The target is a DUF2262 domain-containing protein from Bacillus pumilus: MLEEAKKPVFYHNDLLGTFELVKGLDLFETTIQWSNQECLLYFNLEEDEKVNDSLRTARQLMKEQTTWDASIKSFAANQLLELAKDWQEQDDSSETQEELTLDQFMSRISLESLHAYPDGEFEVYCHDGDLFWGHVIIVSGNINGTFQDAHIAG

The starting design is a 77-residue minibinder: MDDIEEELKEKLKMFEEQQKQFKKMYRKFRRKLKRADKSKSLFFDFDGFNREEYRKHRKEFIKVLLKLRLLRRKLKQ

Here is the predicted structure of the unmutated complex.
């Protein structure tokens, strides 16, 4: 018989604040400010060494958030602009003839949540600005400056 | 491990169906917003649309996606 879990309901970090355990998913969650908007920040419930690595990833992103915000959006735009154009052509409610640009793509999306992992890995979940009719845009990368993937889910 | 992944997949399917229903209502709302005063859209539910319920379900959906992605990374390709 397993004893009741002694896992903390909260996890305190001096720089990032207090995270709350999300029941059933083994994720710690807090609210941060990202580009003057509220954004959720996650890390996994894991052994202390991996937790510390994940929090280091988050701190590096927060430290340079203006640069990261632009880089994440630029990568998403370069990967997904043509798909967004395809969706725009299928939208019966669109009356504009103006072609969607990378800058317009980037200006319409915003980070909704960020999941930090060990070894500099991260995933961001973006509001799609109605480019993909409410789908979430997901970008994965590393704080070393590389990006792995951008796609939509929904 | 397979049991945990299957549980999360079932939860994901449930939220994806809910999200599809909210997306349909959101599209109708967006069309009306393009033609109506912005202040009207803030004060009215159109055709059963509720932005707060949509945000709540979207947050739940994203949490399930986070867990599934973690599980898949642990399983290795």
């Amino acid at each position: 018989m397993l004893e009741e879990a002694k896992k903390p309901v909260f996890y305190h970090n001096d720089l990032l604040g207090t995270f709350e355990l999300v029941k059933g998913l083994d994720l710690f969650e807090t609210t941060i400010q990202w580009s003057n908007q509220e954004c959720l920040l996650y890390f996994n419930l894991e052994e202390d060494e991996k937790v510390n690595d994940s929090l280091r990833t988050a701190r590096q992103l927060m430290k340079e958030q203006t640069t990261w915000d632009a880089s994440i959006k630029s990568f998403a735009a370069n990967q997904l602009l043509e798909l967004a154009k395809d969706w725009q052509e299928q939208d019966d409610s669109s009356e504009t003839q103006e072609e969607l640009t990378l800058d317009q793509f980037m200006s319409r999306i915003s980070l909704e949540s960020l999941h930090a992992y060990p070894d500099g890995e991260f995933e961001v979940y973006c509001h799609d600005g109605d480019l993909f009719w409410g789908h979430v845009i997901i970008v994965s990368g590393n704080i070393n400056g590389t990006f792995q993937d951008a796609h939509i889910a929904g | 491990m397979d049991d945990i992944e299957e549980e999360l997949k079932e939860k994901l399917k449930m939220f994806e169906e809910q999200q599809k229903q909210f997306k349909k209502m959101y599209r109708k709302f967006r069309r009306k917003l393009k033609r109506a005063d912005k202040s009207k859209s803030l004060f009215f539910d159109f055709d059963g649309f509720n932005r707060e319920e949509y945000r709540k379900h979207r947050k739940e959906f994203i949490k399930v996606l986070l867990k599934l992605r973690l599980l898949r990374r642990k399983l290795k390709q």

The site lies mostly on the target's β-strands, where Leu27, Tyr42, Tyr117, Tyr125 and Val136 offer aliphatic and aromatic surface among the acidic Glu29, Glu112 and Glu123. Loop residues, including Leu25, Trp133, Gly134 and Gly154, complete it. The helical starting design has no reliably predicted position on the target.

However plausible they look, all structures and binding effects here are computed, not measured. Each round mutates the binder and compares it with the reference, the best design so far.

## Round 1: position 69

The mutation p.Arg69Ser, in helix 2, comes out far ahead in the prediction. The binder now has a defined pose, with Ser69 hydrogen-bonded to target Tyr117 and Glu123. A small hydroxyl side chain may let the helix settle close to the strands, though there is no trustworthy earlier pose to compare. This becomes the reference.

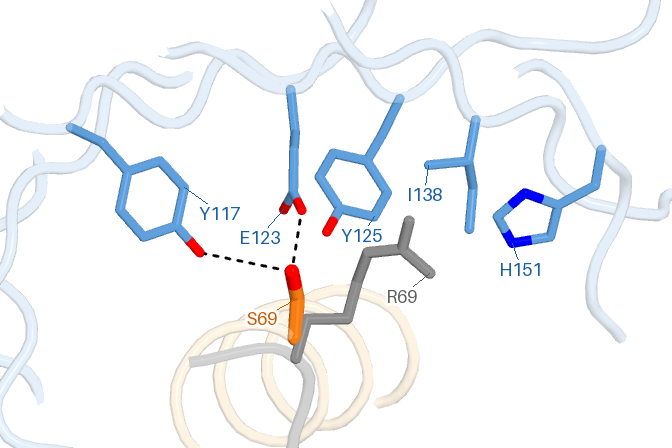
Binder p.Arg69Ser, with the old side chain gray, the new one orange, and target residues including Tyr117 and Glu123 blue. Only one of the repeated predictions is pictured each time, with dashes for its possible hydrogen bonds; only those that persist from model to model count as bonds in the text.

## Round 2: position 62

In helix 2, p.Ile62Val is computed to be unfavorable. Isoleucine rests against target Glu112, Tyr125 and Val136, whereas valine, one carbon smaller, no longer reaches Glu112. The fuller side chain probably fits this space better, and Ile62 stays.

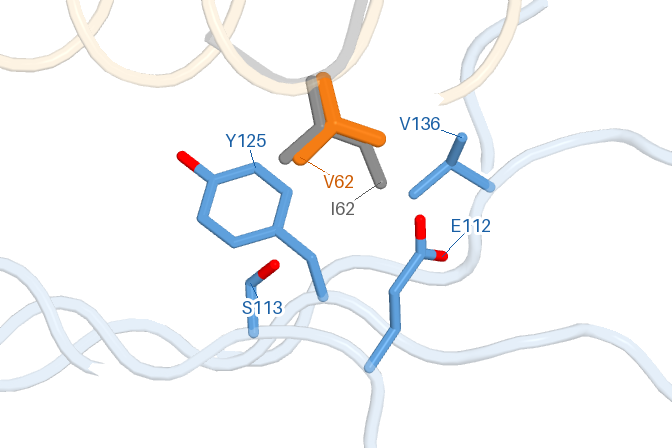
Binder p.Ile62Val with target Glu112, Tyr125 and Val136.

## Round 3: position 65

With p.Leu65Lys, the design falls far behind in the prediction. This helix 2 leucine covers target Tyr125, Val136 and Ala153; lysine keeps Tyr125 but trades the others for Ile138. Helix 1 also loses contacts with target Trp133 and Gly154. The likely cost is placing a charge on a nonpolar patch, and Leu65 is retained.

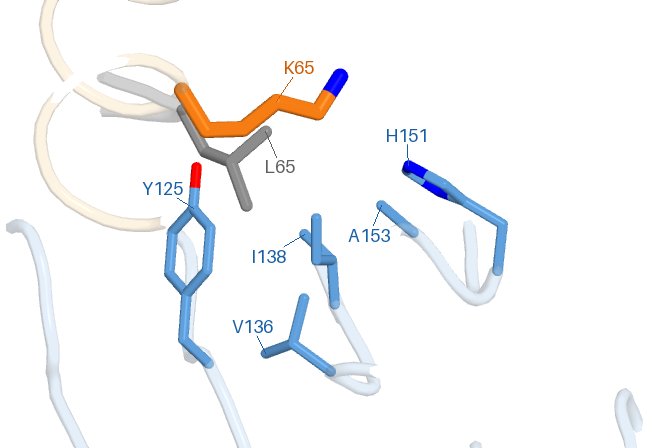
Binder p.Leu65Lys with target Tyr125, Val136, Ile138 and Ala153.

## Round 4: position 69

The mutation p.Ser69Thr is computed to be strongly unfavorable. Where serine bonds to target Tyr117 and Glu123, the threonine variant cannot be placed with any confidence. Both have a hydroxyl, so I suspect that threonine's extra methyl crowds the site or that its β-branching suits the helix poorly here. Ser69 stays.

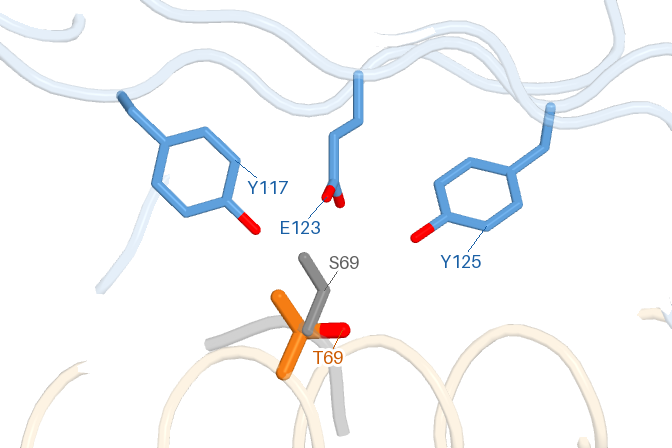
Binder p.Ser69Thr with target Tyr117, Glu123 and Tyr125.

## Round 5: position 34

In helix 1, p.Lys34Arg comes out ahead in the prediction. Lysine only grazes target Asp91 and Trp133, while arginine lies against Trp133 and forms a salt bridge with Asp130. Its flat, charged guanidinium plausibly suits an aromatic ring beside an acid. Nearby, binder Arg27 gains a hold on target Gly154, and binder Arg30 exchanges its Trp133 backbone bond for packing against His135. Arg34 is carried forward.

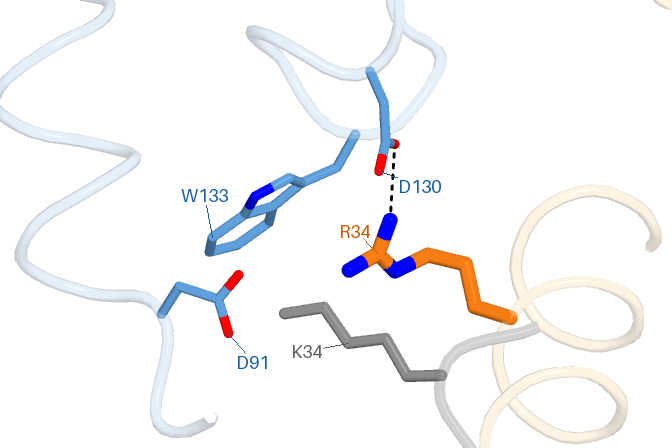
Binder p.Lys34Arg with target Asp91, Asp130 and Trp133.

## Round 6: position 23

Reversing a helix 1 charge with p.Lys23Glu leaves the prediction about level. Either side chain touches target Gly154, so charge seems unimportant to this contact. Binder Tyr26 and Arg27 lose their hydrogen bonds to the target backbone, while some packing is gained elsewhere. The reference keeps Lys23.

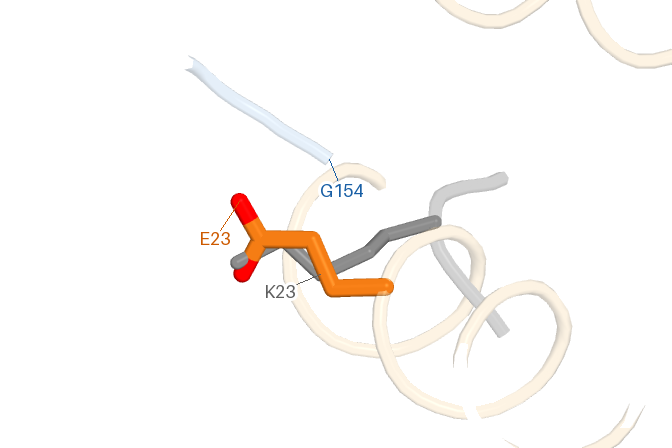
Binder p.Lys23Glu beside target Gly154.

## Round 7: position 63

The helix 2 mutation p.Lys63Arg is computed to be favorable. Arginine preserves lysine's contact with target Leu25 and its salt bridge to Glu29, and also reaches Val22 and Tyr42. Binder Lys59 pairs with Glu29 too, and some helix 1 contacts rearrange. Covering more surface with the same charge is the probable advantage. Arg63 joins the reference.

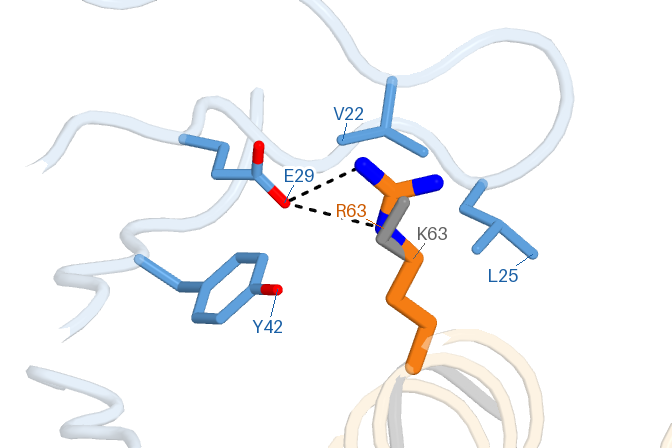
Binder p.Lys63Arg with target Val22, Leu25, Glu29 and Tyr42.

## Round 8: position 69

Restoring the original residue with p.Ser69Arg comes out behind in the prediction. Arginine now supports a defined pose and forms a salt bridge with target Glu123. However, target Tyr117 loses its hydrogen bonds to binder residue 69 and the backbone of binder Leu70. The ion pair apparently cannot replace the close approach that serine allows, so Ser69 remains.

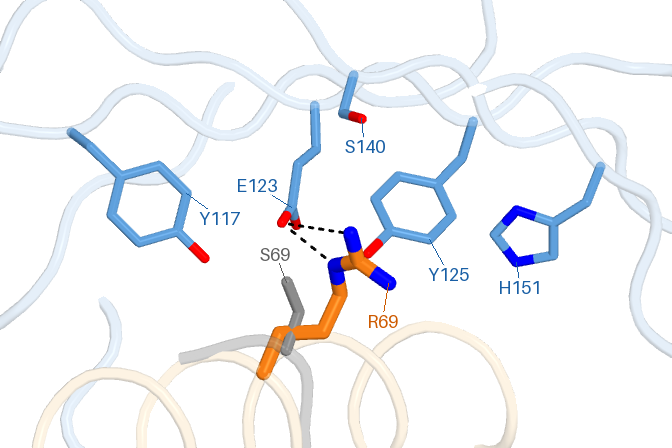
Binder p.Ser69Arg with target Tyr117, Glu123 and Tyr125.

## Round 9: positions 26, 27 and 58

Together, p.Tyr26His/p.Arg27Glu/p.Arg58Gln are computed to be strongly unfavorable. In helix 1, His26 still bonds to the backbone of target Gly134, but Glu27 lets go of Gly154. In helix 2, Gln58 gives up arginine's salt bridge to target Glu112 and its bond to the Cys126 backbone, keeping Gly134 and picking up His127. The binder shifts, and its Arg34 and Lys59 lose their salt bridges. Removing positive charge near an acidic site is a reasonable explanation, but no single mutation can be blamed. None is kept.

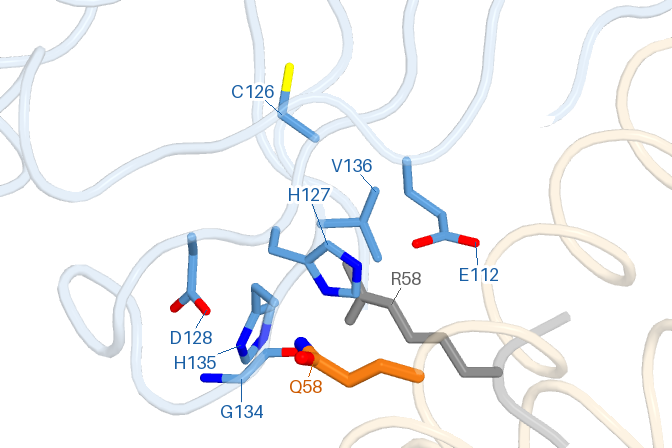
Binder p.Arg58Gln with target Glu112, Cys126, His127 and Gly134.

## Round 10: position 30

The prediction puts p.Arg30Leu, in helix 1, far behind. Arginine donates a hydrogen bond to the backbone of target Trp133 and leans on Gly134. Leucine touches Gly134 and His135, but its side chain has no donor. This loop seems to need a polar partner for its backbone, and Arg30 stays.

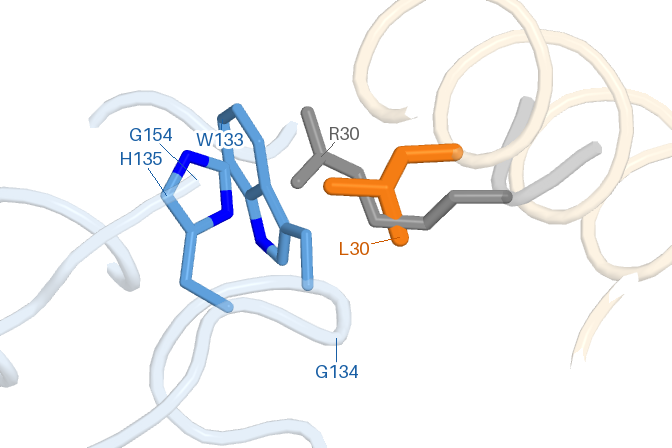
Binder p.Arg30Leu with target Trp133, Gly134 and His135.

## Round 11: position 27

On its own, p.Arg27Glu is computed to be roughly neutral. Arginine's packing and hydrogen bond at target Gly154 vanish at little apparent cost, so this mutation alone does not account for round 9. Binder Arg63 also leaves target Tyr42, as in round 10, which suggests that this loss is not the main problem there. The reference is unchanged.

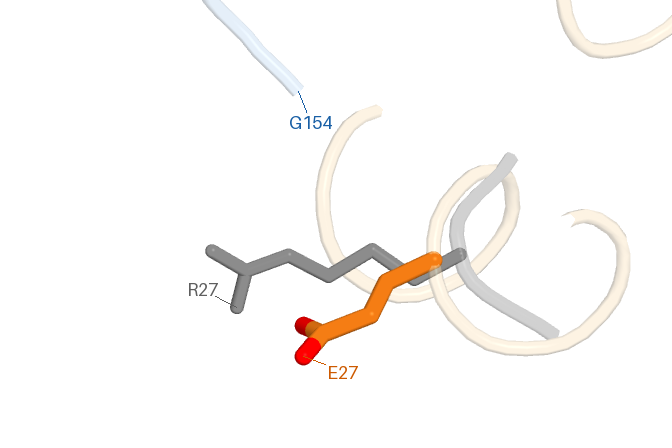
Binder p.Arg27Glu beside target Gly154.

## Round 12: positions 26, 66 and 70

The combination p.Tyr26Leu/p.Leu66Ile/p.Leu70Ile comes out ahead in the prediction. In helix 1, Leu26 loses tyrosine's bond to target Gly134 and makes no lasting contact. In helix 2, Ile66 sits on target Leu27, Tyr42, His115 and Tyr125, as leucine does. Ile70 keeps the contact with target Asn44 and the backbone bond to Tyr117, and adds packing against His115 and Tyr117.

Elsewhere, binder Arg73 pairs with target Asp119 and binder Arg30 bonds to target Gly154, while binder Lys59 and Lys67 lose salt bridges. Better packing at position 70 is an appealing explanation, but the mutations are not tested separately. All three enter the reference.

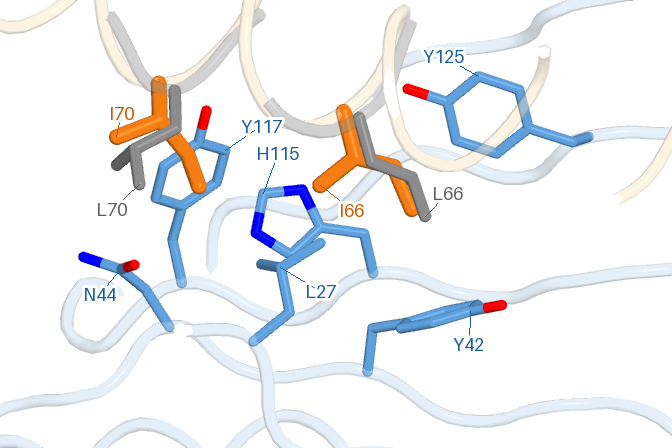
Binder p.Leu66Ile/p.Leu70Ile with target Leu27, Tyr42, Asn44, His115, Tyr117 and Tyr125.

## Round 13: position 55

Trimming a helix 2 side chain with p.Arg55Ala makes little difference to the prediction. Neither residue keeps in contact with the target, suggesting that positive charge helps only where it has a partner. The mutation is not adopted.

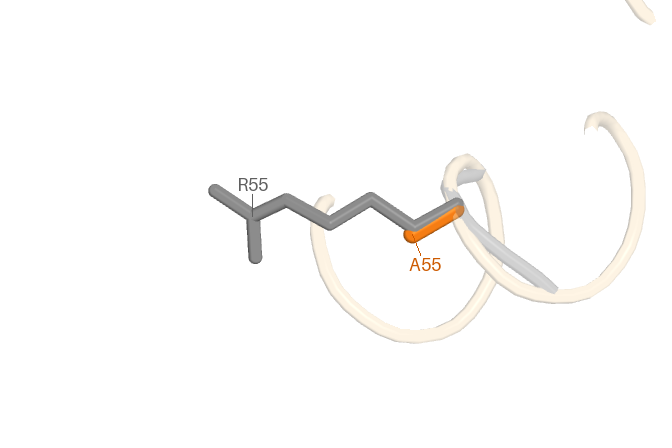
Binder p.Arg55Ala, with no target residue near enough to draw.

## Round 14: position 12

The design with p.Leu12Ile comes out about even in the prediction. This helix 1 position is off the interface with either residue. Binder Leu65 and Lys67 slip off target Ala153 and Leu27, respectively, without evident consequence. Leu12 stays.

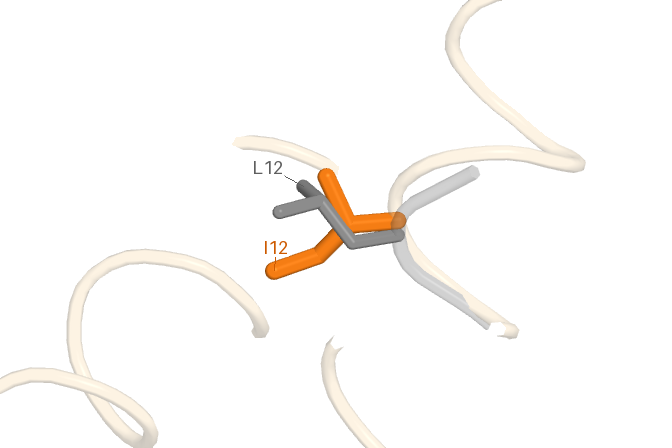
Binder p.Leu12Ile, with no target residue within drawing range.

## Round 15: position 61

Adding a hydroxyl in helix 2 with p.Phe61Tyr is computed to be about neutral. Both rings lie on target Val136, Ala153 and Gly154, and tyrosine adds a hydrogen bond to the Gly154 backbone. That bond may merely repay the cost of taking the hydroxyl out of water. The reference keeps Phe61.

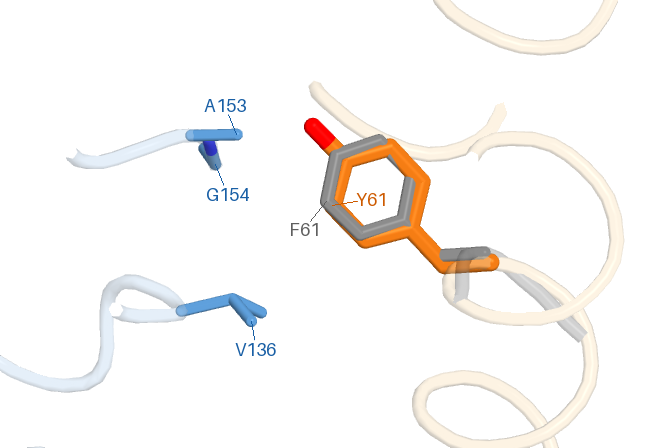
Binder p.Phe61Tyr with target Val136, Ala153 and Gly154.

## Round 16: positions 30, 62 and 67

With p.Arg30Leu/p.Ile62Ser/p.Lys67Met, the design comes out far behind in the prediction. Leu30 touches target Trp133 but loses arginine's bonds to the Trp133 and Gly154 backbone. Ser62 abandons target Tyr125 and Val136 and only brushes Glu112. Met67, also in helix 2, stays against target Leu25 but loses lysine's hydrogen bond there and its contact with Leu27. Rounds 2 and 10 make positions 62 and 30 likely contributors, while the share of Met67 is unknown. The set is discarded.

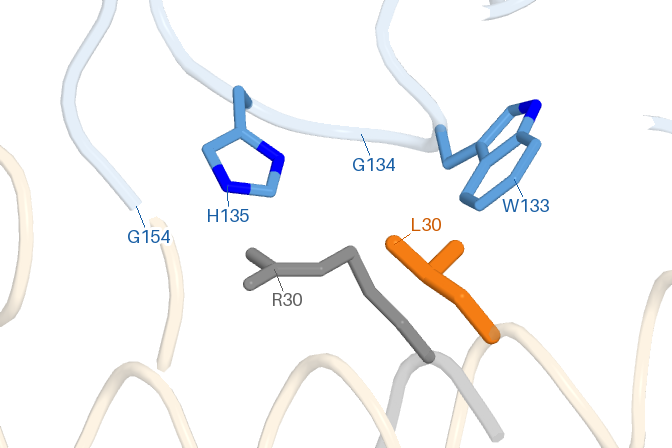
Binder p.Arg30Leu with target Trp133, Gly134 and Gly154.

## Round 17: position 74

Near the end of helix 2, p.Lys74Arg leaves the prediction essentially unchanged. Lysine just skims target Asn44, and arginine finds no regular partner, unlike at positions 34 and 63. Lys74 is retained.

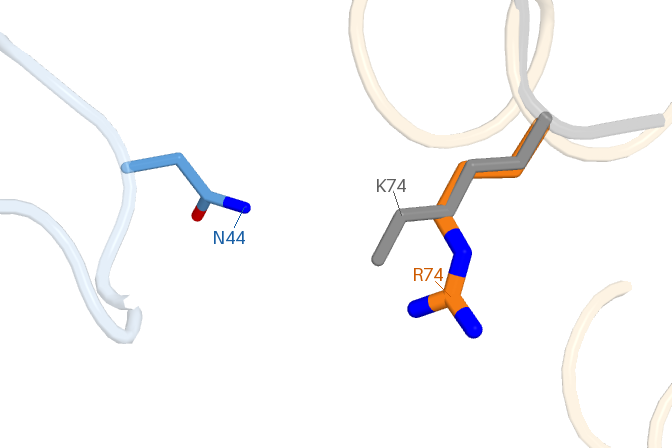
Binder p.Lys74Arg beside target Asn44.

## Round 18: positions 61, 70 and 73

The helix 2 set p.Phe61His/p.Ile70Asn/p.Arg73Val is computed to be unfavorable. His61 keeps target Gly154 but loses Val136 and Ala153. Asn70 hydrogen-bonds to target Asn44 and Tyr117 without reproducing isoleucine's packing. Val73 loses arginine's contacts with target Tyr117 and Glu121 and its salt bridge to Asp119. Binder Ser69 also loses a bond to Tyr117. Reduced packing and the missing ion pair could each contribute, and the reference stands.

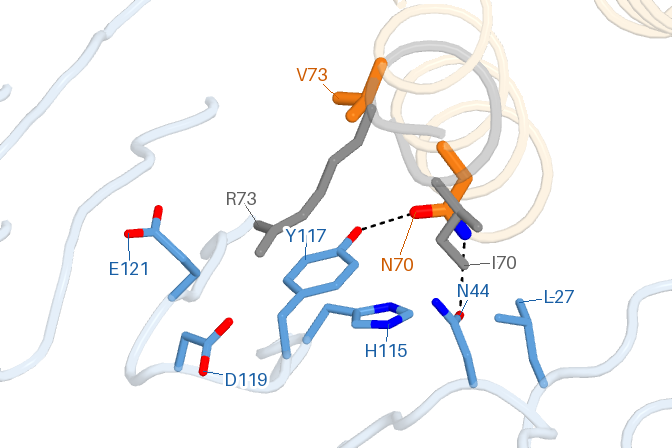
Binder p.Ile70Asn/p.Arg73Val with target Asn44, His115, Tyr117, Asp119 and Glu121.

## The resulting design

The best design is the reference from round 12, which carries p.Tyr26Leu/p.Lys34Arg/p.Lys63Arg/p.Leu66Ile/p.Ser69Thr's parent residue Ser69 and Ile70; relative to the start, that is p.Tyr26Leu/p.Lys34Arg/p.Lys63Arg/p.Leu66Ile/p.Arg69Ser/p.Leu70Ile. It comes out far ahead of the start in the prediction, with a confidently modelled interface.

Its sequence is: MDDIEEELKEKLKMFEEQQKQFKKMLRKFRRKLRRADKSKSLFFDFDGFNREEYRKHRKEFIRVLIKLSILRRKLKQ

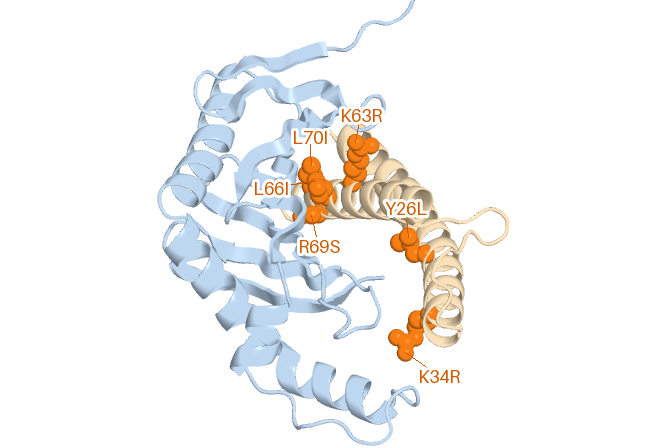
The final complex, with the target pale blue, the binder pale orange, and side chains that differ from the start as orange spheres.

## What this target wants

The predictions favor a helix laid against the target's strands, with binder Phe61, Ile62, Leu65, Ile66 and Ile70 forming a nonpolar face centered near target Tyr125. Position 62 prefers isoleucine to valine, 65 prefers leucine to lysine, and 61 accepts phenylalanine or tyrosine. At binder position 69, serine bonded to target Tyr117 and Glu123 is favored over both arginine and threonine.

Around that face, the predictions favor arginines with specific partners. Binder Arg30 bonds to the target backbone at Trp133 and Gly154, and binder Arg63 pairs with target Glu29. Binder Arg34 lies on target Trp133 beside an aspartate, initially Asp130 but Asp91 in the final model. Binder Arg58 and Arg73 pair with target Glu112 and Asp119 and look worth keeping, although they are only tested in combinations.

The changes to avoid, by these predictions, are enlarging residue 69, shrinking residue 62, putting lysine at 65 and replacing Arg30 with a nonpolar side chain. The single mutations tried at binder positions 12, 23, 27, 55 and 74 have little computed effect, making these the likeliest places to tolerate variation.